Designing a minibinder for a ribonuclease P protein

The target is the ribonuclease P protein component from unclassified Elusimicrobiota, possibly one domain of it.

Target sequence: MKETRTAGFGRRVRLSGSEMQRVFTEGKKVVGRDVIVWHARRPVSSGTAASGARFAVSISRKAGGAVRRNRLKRLLREAFRLNQRRFAADADMIAYPRPGCAWLRMQDAEAALLSACGRAGLMNAQTPG

Starting binder sequence: QASAYDDPETRDVKANFQLYYYKMYRYYRRKGGYRSRRKARRLLRMLQEFRRAHPGINPEEAEDEHEFYYYHEGGDDDDDDDDEEEFLAAQ

Predicted complex (target, then binder):
């Protein structure tokens, strides 16, 4: 199911350094209790404008030891992967789990990510776009 | 407006962005060769542009090794991982 319908979103779901720079420079920030999301929409003139949402995670050493940081990374990546179609197809996002967040399961990270992104207007209602 | 006044968490993330890519720039600059020099030049240009856009950010405040992870899906998922994996393995 997922492999053929999402064909063409492979490399395009990640953010390069230059693309993350653009998000930090031109984008906006939404602050949730457990997560901060910097975000930007791609320009219409871009060849990638509607190619699918792209995602990166930034994790500070203050969030915990290596095991904890790897877990936070996995929780957020899974939350994004499972909801990828629900994000605006032209959105670039950088998620930062705040130090002190107590996520134990993917569902915790998912709720935080979707709540923040919903408030930022990054979620589709029912159609792309 | 937010760039002129960044809260501490935003400053930390931006400082770590700089430190992470500066280390990658240093790695490719020192490795040498045509392809590595091209990567280093692109990284340096990006870092200079970032610094110009965010003049109050101090990368020395980001002493830990902040990690930036991206998700990719589909057929070409190893190529870019190879570049970053090479850098990370060499640290």
């Amino acid at each position: 199911m997922k492999e053929t319908r999402t064909a063409g979103f492979g490399r395009r779901v990640r953010l390069s350094g230059s693309e993350m720079q653009r998000v930090f420079t031109e984008g906006k920030k939404v602050v949730g209790r457990d997560v901060i999301v910097w975000h930007a929409r791609r320009p219409v003139s871009s060849g990638t404008a509607a190619s699918g949402a792209r995602f990166a995670v930034s994790i500070s050493r203050k969030a915990g030891g290596a095991v904890r940081r790897n877990r936070l990374k996995r929780l957020l990546r899974e939350a994004f992967r499972l909801n990828q179609r629900r994000f605006a197809a032209d959105a670039d996002m950088i998620a930062y789990p705040r130090p002190g967040c107590a996520w134990l399961r993917m569902q915790d990270a998912e709720a935080a990510l979707l709540s923040a992104c919903g408030r930022a207007g990054l979620m589709n209602a029912q159609t792309p776009g | 407006q937010a760039s002129a006044y960044d809260d501490p968490e935003t400053r930390d993330v931006k400082a770590n962005f700089q430190l992470y890519y500066y280390k990658m720039y240093r790695y490719y600059r020192r490795k040498g060769g045509y392809r590595s020099r091209r990567k280093a030049r692109r990284l340096l240009r990006m870092l200079q542009e970032f610094r110009r856009a965010h003049p109050g950010i101090n990368p020395e405040e980001a002493e830990d090794e902040h990690e930036f992870y991206y998700y990719h899906e589909g057929g070409d998922d190893d190529d870019d991982d190879d570049d970053e994996e090479e850098f990370l393995a060499a640290q």

All structures and binding outcomes here are computational predictions rather than measurements.

Binder Y21 rests against target G17 and M20, and binder E49 against target Q21. Would a design with the mutations Y21W and E49Q outcompete the reference, the best design so far, which for now is the starting binder? No, it is predicted to lose. W21 keeps G17 but not M20, and Q49 only grazes Q21. The bulkier ring may fit less well, though either mutation could be responsible.

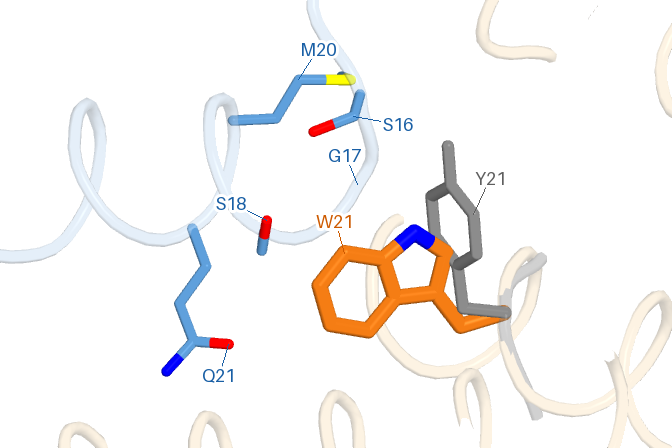
Y21W near target G17 and M20, with the old side chain gray, the new one orange and target residues blue. Each close-up shows one of several predicted models, with close polar atoms joined by dashes; the description keeps to bonds found in a majority of the models.

Binder T10 hydrogen-bonds to target K29 and touches W38, while binder Y69 pairs its backbone with target V57 and contacts I59 and K73. Following T10W and Y69F, how does binding compare? It is predicted to be worse. The binder shifts: W10 meets target V23, F24, W38 and I94, while F69 leaves V57 for R14 and M20. The added hydrophobic contact apparently cannot replace the lost hydrogen bonds.

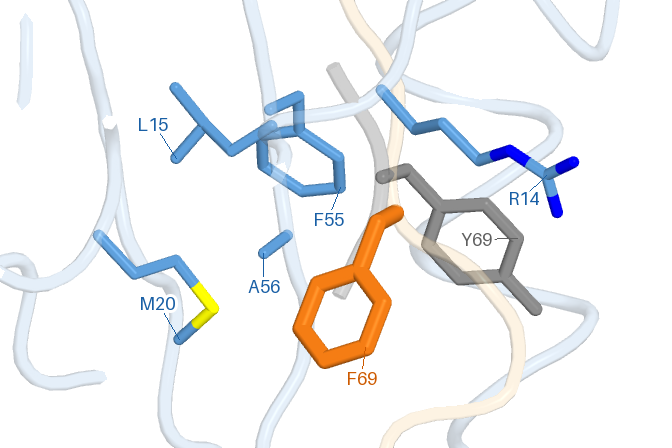
Y69F near target R14 and M20, with the old binder laid onto the new pose.

Binder F68 lies against target M20 and S58, and binder H72 skims target R11, V13 and R14. Might F68Y with H72K be expected to bind more poorly? No, predicted binding is similar, and the reference stays. Y68 keeps the same partners, suggesting room for a hydroxyl, while K72 makes no lasting contact.

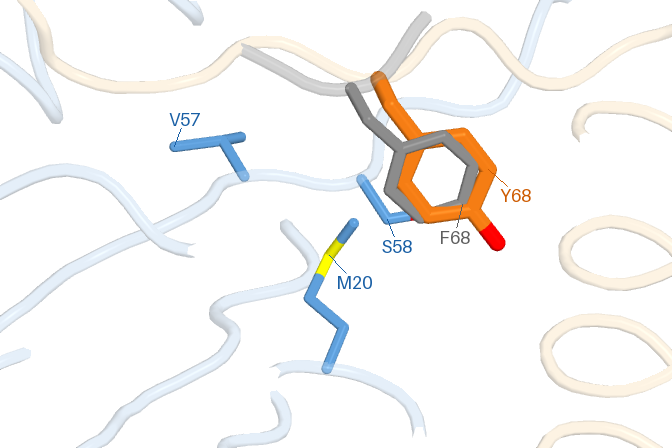
F68Y beside target M20, V57 and S58.

Binder A53 touches target T25, and binder G74 has no regular partner. Would adopting A53L and G74L improve our hit? No, it is modelled as a lateral change and is not kept. L53 still meets T25 and L74 only brushes target R5, so the extra bulk seems to find little to bury.

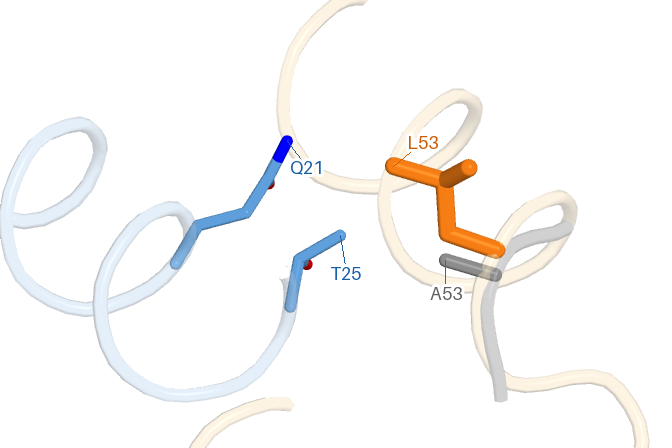
A53L beside target Q21 and T25.

Binder D12 grazes target S60, and binder D76 has no stable contact. Would the D12F, D76E design outcompete the reference? Yes, it is predicted to, and it becomes the new reference. F12 settles against target S60 and K62, and binder E63 engages target S60 and R61, while E76 stays free. A ring covering the lysine's hydrocarbon stem could explain the gain, although neither mutation is tried alone.

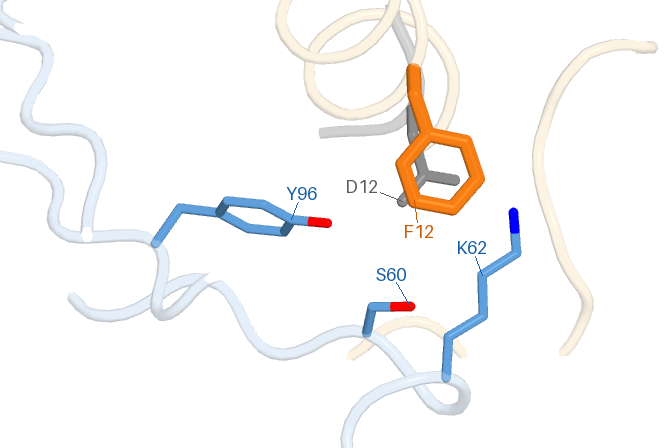
D12F near target S60, K62 and Y96.

Binder H66 hydrogen-bonds to target S58 and touches I59 and S60, and the new F12 contacts target S60 and K62. After F12V and H66Q, how does the binder compare? It is expected to bind worse. V12 seems too short to reach the target, and Q66 trades the S58 bond for bonds to the backbone of I59 and S60. Either lost ring may matter.

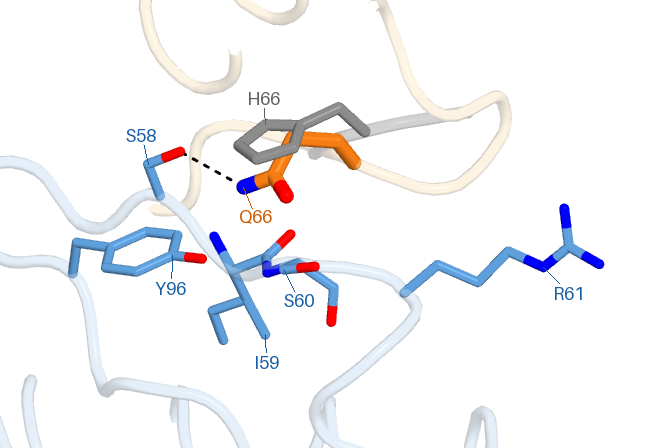
H66Q beside target S58, I59 and S60.

Binder F17 sits among target G17, M20, Q21 and F24, while binder D78 skims target R12 and R14. Might F17L with D78N bind more poorly? Yes, far poorer binding is expected. L17 retains only M20 and F24, N78 grazes target R5, and the binder shifts, with its Y21, M46 and F50 also losing contacts. The broad ring probably anchors this hydrophobic patch, though the lost charge may contribute.

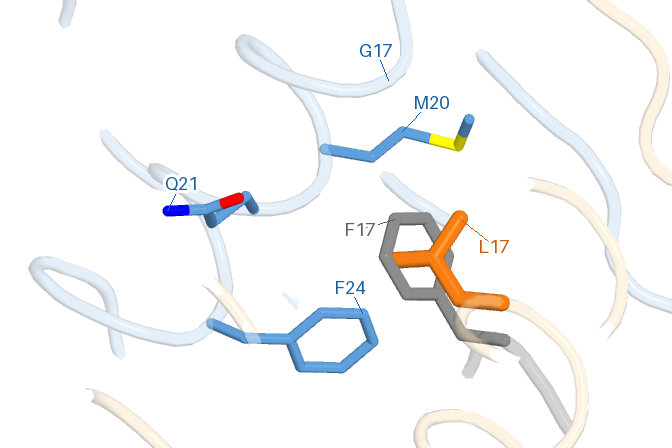
F17L among target G17, M20, Q21 and F24.

Binder V13 nestles against target F24, W38 and Y96, and binder E65 forms a salt bridge with target R61. Would switching to V13S and E65P be an improvement? No, a setback is predicted. S13 gains a hydrogen bond to target S58 but leaves Y96, P65 loses R61, and the binder moves. A small polar group likely suits this aromatic pocket less well, and proline cannot pair with arginine's charge.

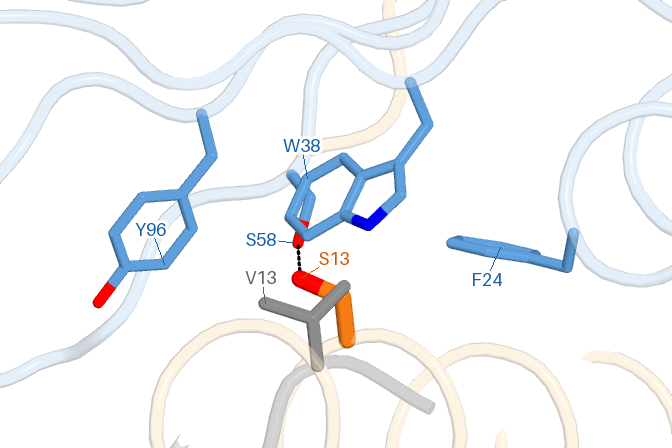
V13S among target F24, W38, S58 and Y96.

Binder H54 touches target F24 and hydrogen-bonds to T25, whereas binder D83 has no consistent partner. Would the H54N, D83A design beat the reference? Plausibly not; the predictions are evenly matched, so the reference stands. N54 only grazes F24 and T25, and A83 stays free. New contacts, from binder E65 to target R69 and binder F68 to target F24, may compensate.

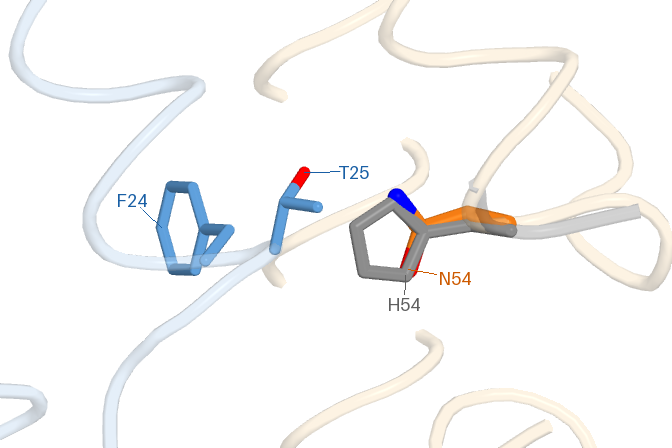
H54N beside target F24 and T25.

Binder K14 leans on target F24, and binder E67 pairs its backbone with target I59 while forming salt bridges to R69 and K73. Following K14M and E67D, how does binding compare? The modelled binding is worse. M14 keeps F24, and D67 keeps I59 and R69 but loses K73. Aspartate may be too short to serve both positive charges.

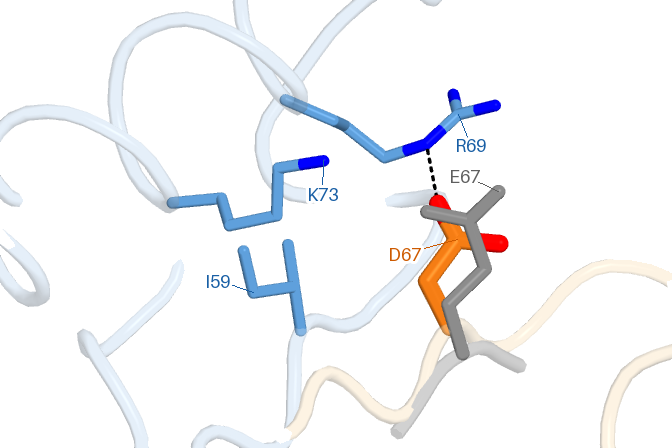
E67D near target I59, R69 and K73.

Binder D64 brushes target R61, and binder F68 contacts target M20 and S58. Might D64E with F68I weaken binding? Yes, it is predicted to be much weaker. E64 has no lasting partner, and I68 keeps only M20. Since tyrosine was tolerated at 68, a flat ring may be needed there, with branched isoleucine failing to span the site.

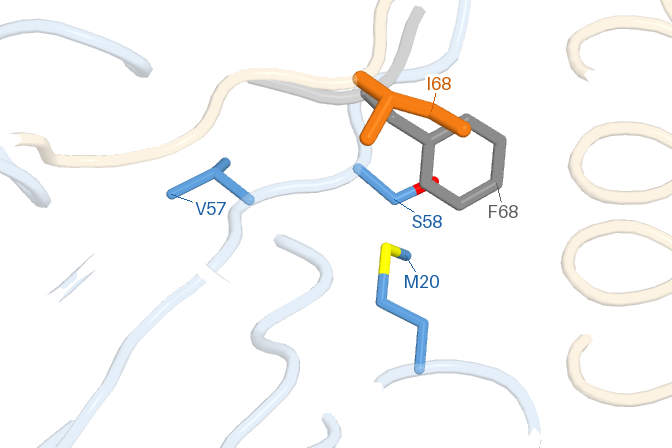
F68I beside target M20, V57 and S58.

Binder V13 contacts target F24, W38 and Y96, and binder Y70 contacts target R14, L15 and M20. Would V13I and Y70F improve our hit? No, the prediction is a setback. Both keep their partners, so local contacts do not explain it. Binder T10, M46 and A53 lose packing, perhaps because the larger isoleucine nudges the helices.

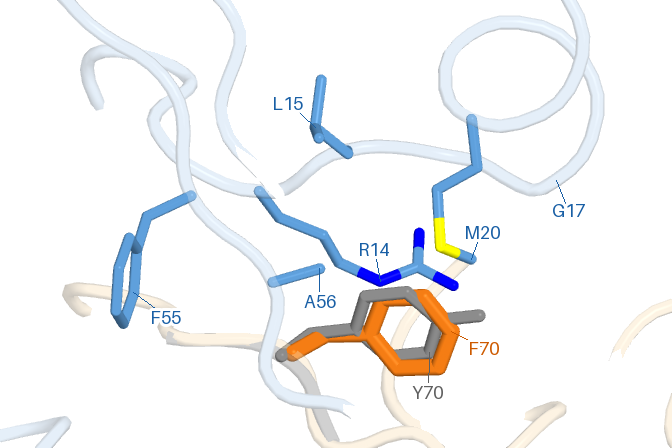
Y70F near target R14, L15 and M20.

Binder H66 hydrogen-bonds to target S58 and touches I59 and S60, while binder E67 holds target I59, R69 and K73. Would the H66Y, E67Y design outcompete the reference? No, it is expected to lose. Y66 keeps its contacts and adds target Y96, but Y67 gives up the backbone pairing and salt bridges. As with E67D, this points to the value of glutamate's reach and charge.

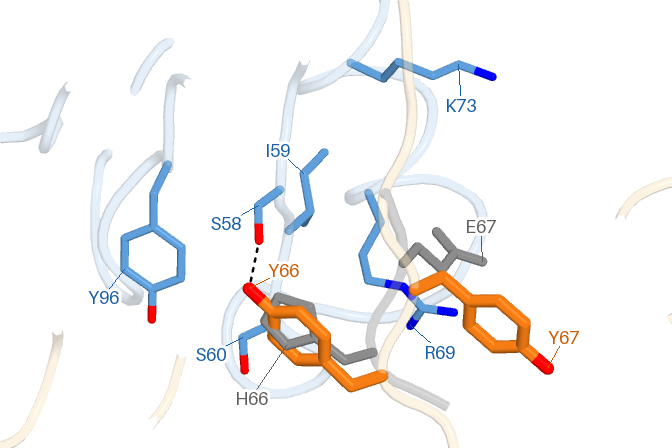
H66Y and E67Y near target S58, I59, R69 and K73.

Binder D80 skims target R12 and R14, and binder D81 forms a salt bridge with R14. Following D80E and D81A, how does the binder compare? It is predicted to bind better and becomes the reference. E80 hydrogen-bonds to target S16, and A81 rests against R14. Glutamate's extra length may help, and both new residues favor a helix more than aspartate does, but their effects cannot be separated.

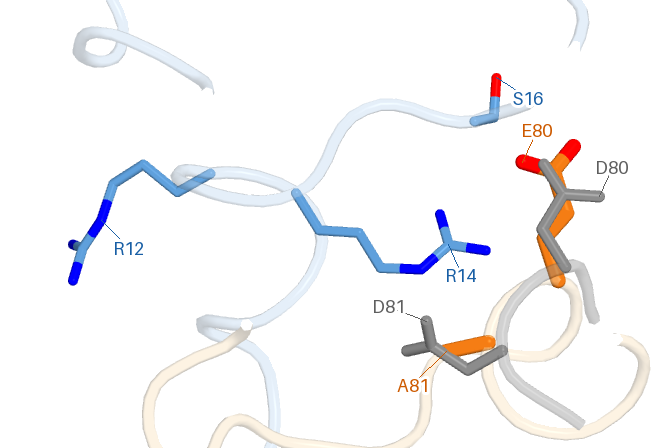
D80E and D81A near target R12, R14 and S16.

Binder H54 lies against target F24 and T25, hydrogen-bonding to the latter, and binder E65 touches target R61. Might H54N with E65D bind more poorly? Yes, poorer binding is expected. N54 keeps the hydrogen bond but loses the packing, while D65 still meets R61. Since H54N was tolerated in an earlier pairing, its share of the loss is uncertain.

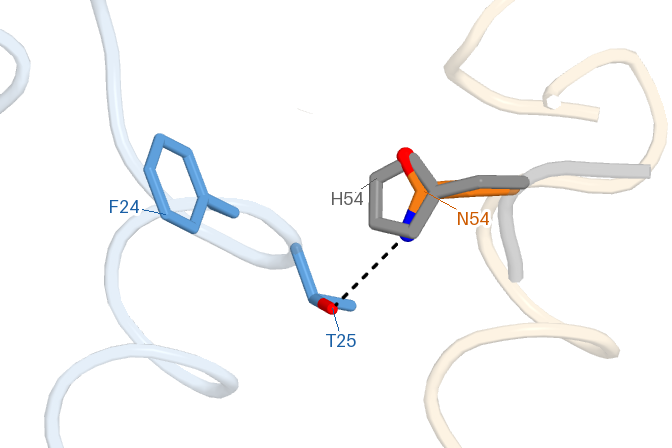
H54N near target F24 and T25.

Binder Y70 covers target R14, L15 and M20, and binder H54 holds target F24 and T25. Would adopting H54N and Y70P be an improvement? No, it is modelled as a setback. N54 scarcely reaches T25, P70 keeps only R14, and binder Y69 loses packing with target V57 and R77. Proline probably both uncovers the surface and distorts the adjoining strand.

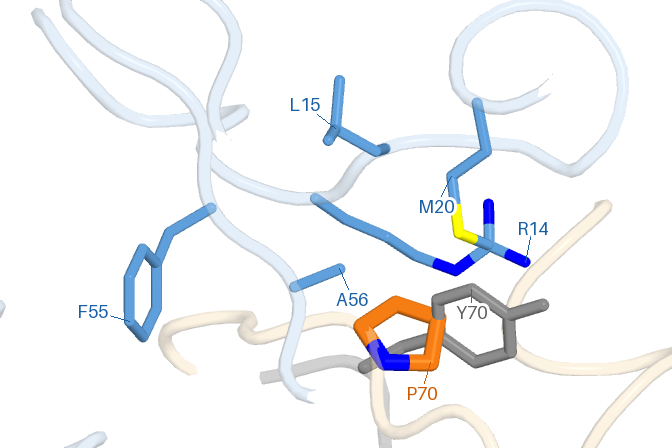
Y70P near target R14, L15 and M20.

Would Y70P outcompete the reference when paired with E85A, given that binder Y70 contacts target R14, L15 and M20 and binder E85 has no steady partner? No, it is predicted to lose. A85 stays free, while P70 again keeps only R14 and binder Y69 again loses packing with target V57 and R77. The repetition makes proline the likely cause.

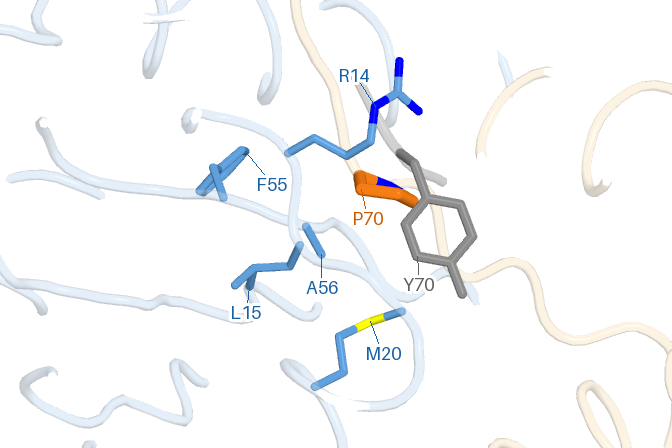
Y70P beside target R14, M20, F55 and A56.

Binder S3 makes no regular contact, while binder H54 engages target F24 and T25. After S3D and H54N, how does binding compare? The computed binding is worse. D3 remains free, and N54 only brushes F24 and T25. Asparagine packs less than histidine in each pairing, suggesting a modest cost that other changes can mask.

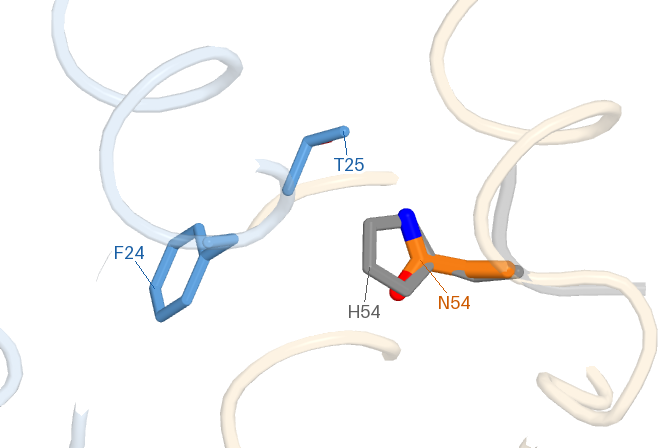
H54N next to target F24 and T25.

Binder G75 grazes target G10, and binder D78 grazes target G10, R11 and R14. Might G75W with D78I be expected to bind more poorly? Yes, weaker binding is predicted. Both new side chains lie against target R5. That contact may not repay the loss of a flexible glycine and a negative charge beside an arginine-rich surface.

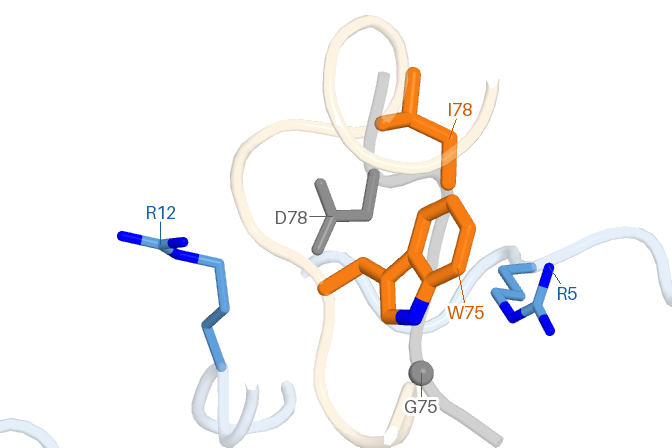
G75W and D78I near target R5 and R12, with the old binder laid onto the new pose.

The best design overall carries D12F, D76E, D80E and D81A. It is predicted to bind better than the starting binder, with a confidently modelled interface.

Final binder sequence: QASAYDDPETRFVKANFQLYYYKMYRYYRRKGGYRSRRKARRLLRMLQEFRRAHPGINPEEAEDEHEFYYYHEGGEDDDEADDEEEFLAAQ

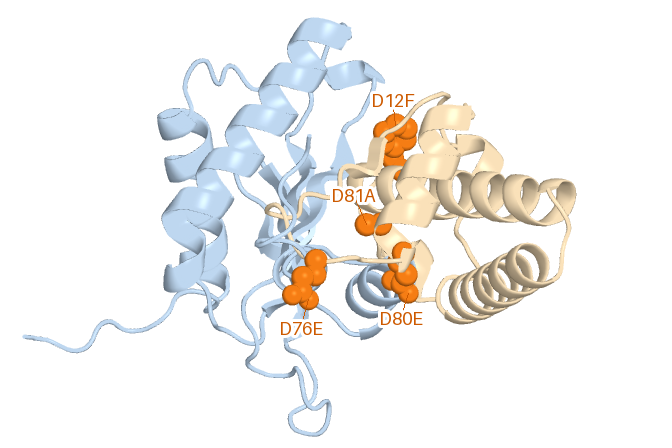
The final complex, with the target pale blue, the binder pale orange and the side chains that differ from the start as orange spheres.

What does this target want from a binder? The predictions favor hydrophobic cover around target M20, F24 and W38, with aromatic rings at binder F17 and F68, compact valine at 13, and tyrosine at 21 and 70. They also favor a binder strand whose E67 and Y69 pair with the backbone of target I59 and V57, with glutamate long enough to reach target K73. At the edges, the preferred designs have binder F12 against target K62, histidines at 54 and 66, and E80 with A81 beside target S16 and R14.

Because mutations came in pairs, these preferences are inferences. The predictions argue against replacing the rings at 17 or 68 with aliphatic side chains, placing proline at 70, shortening or neutralizing E67, and adding tryptophan at 10, 21 or 75 simply for more contact.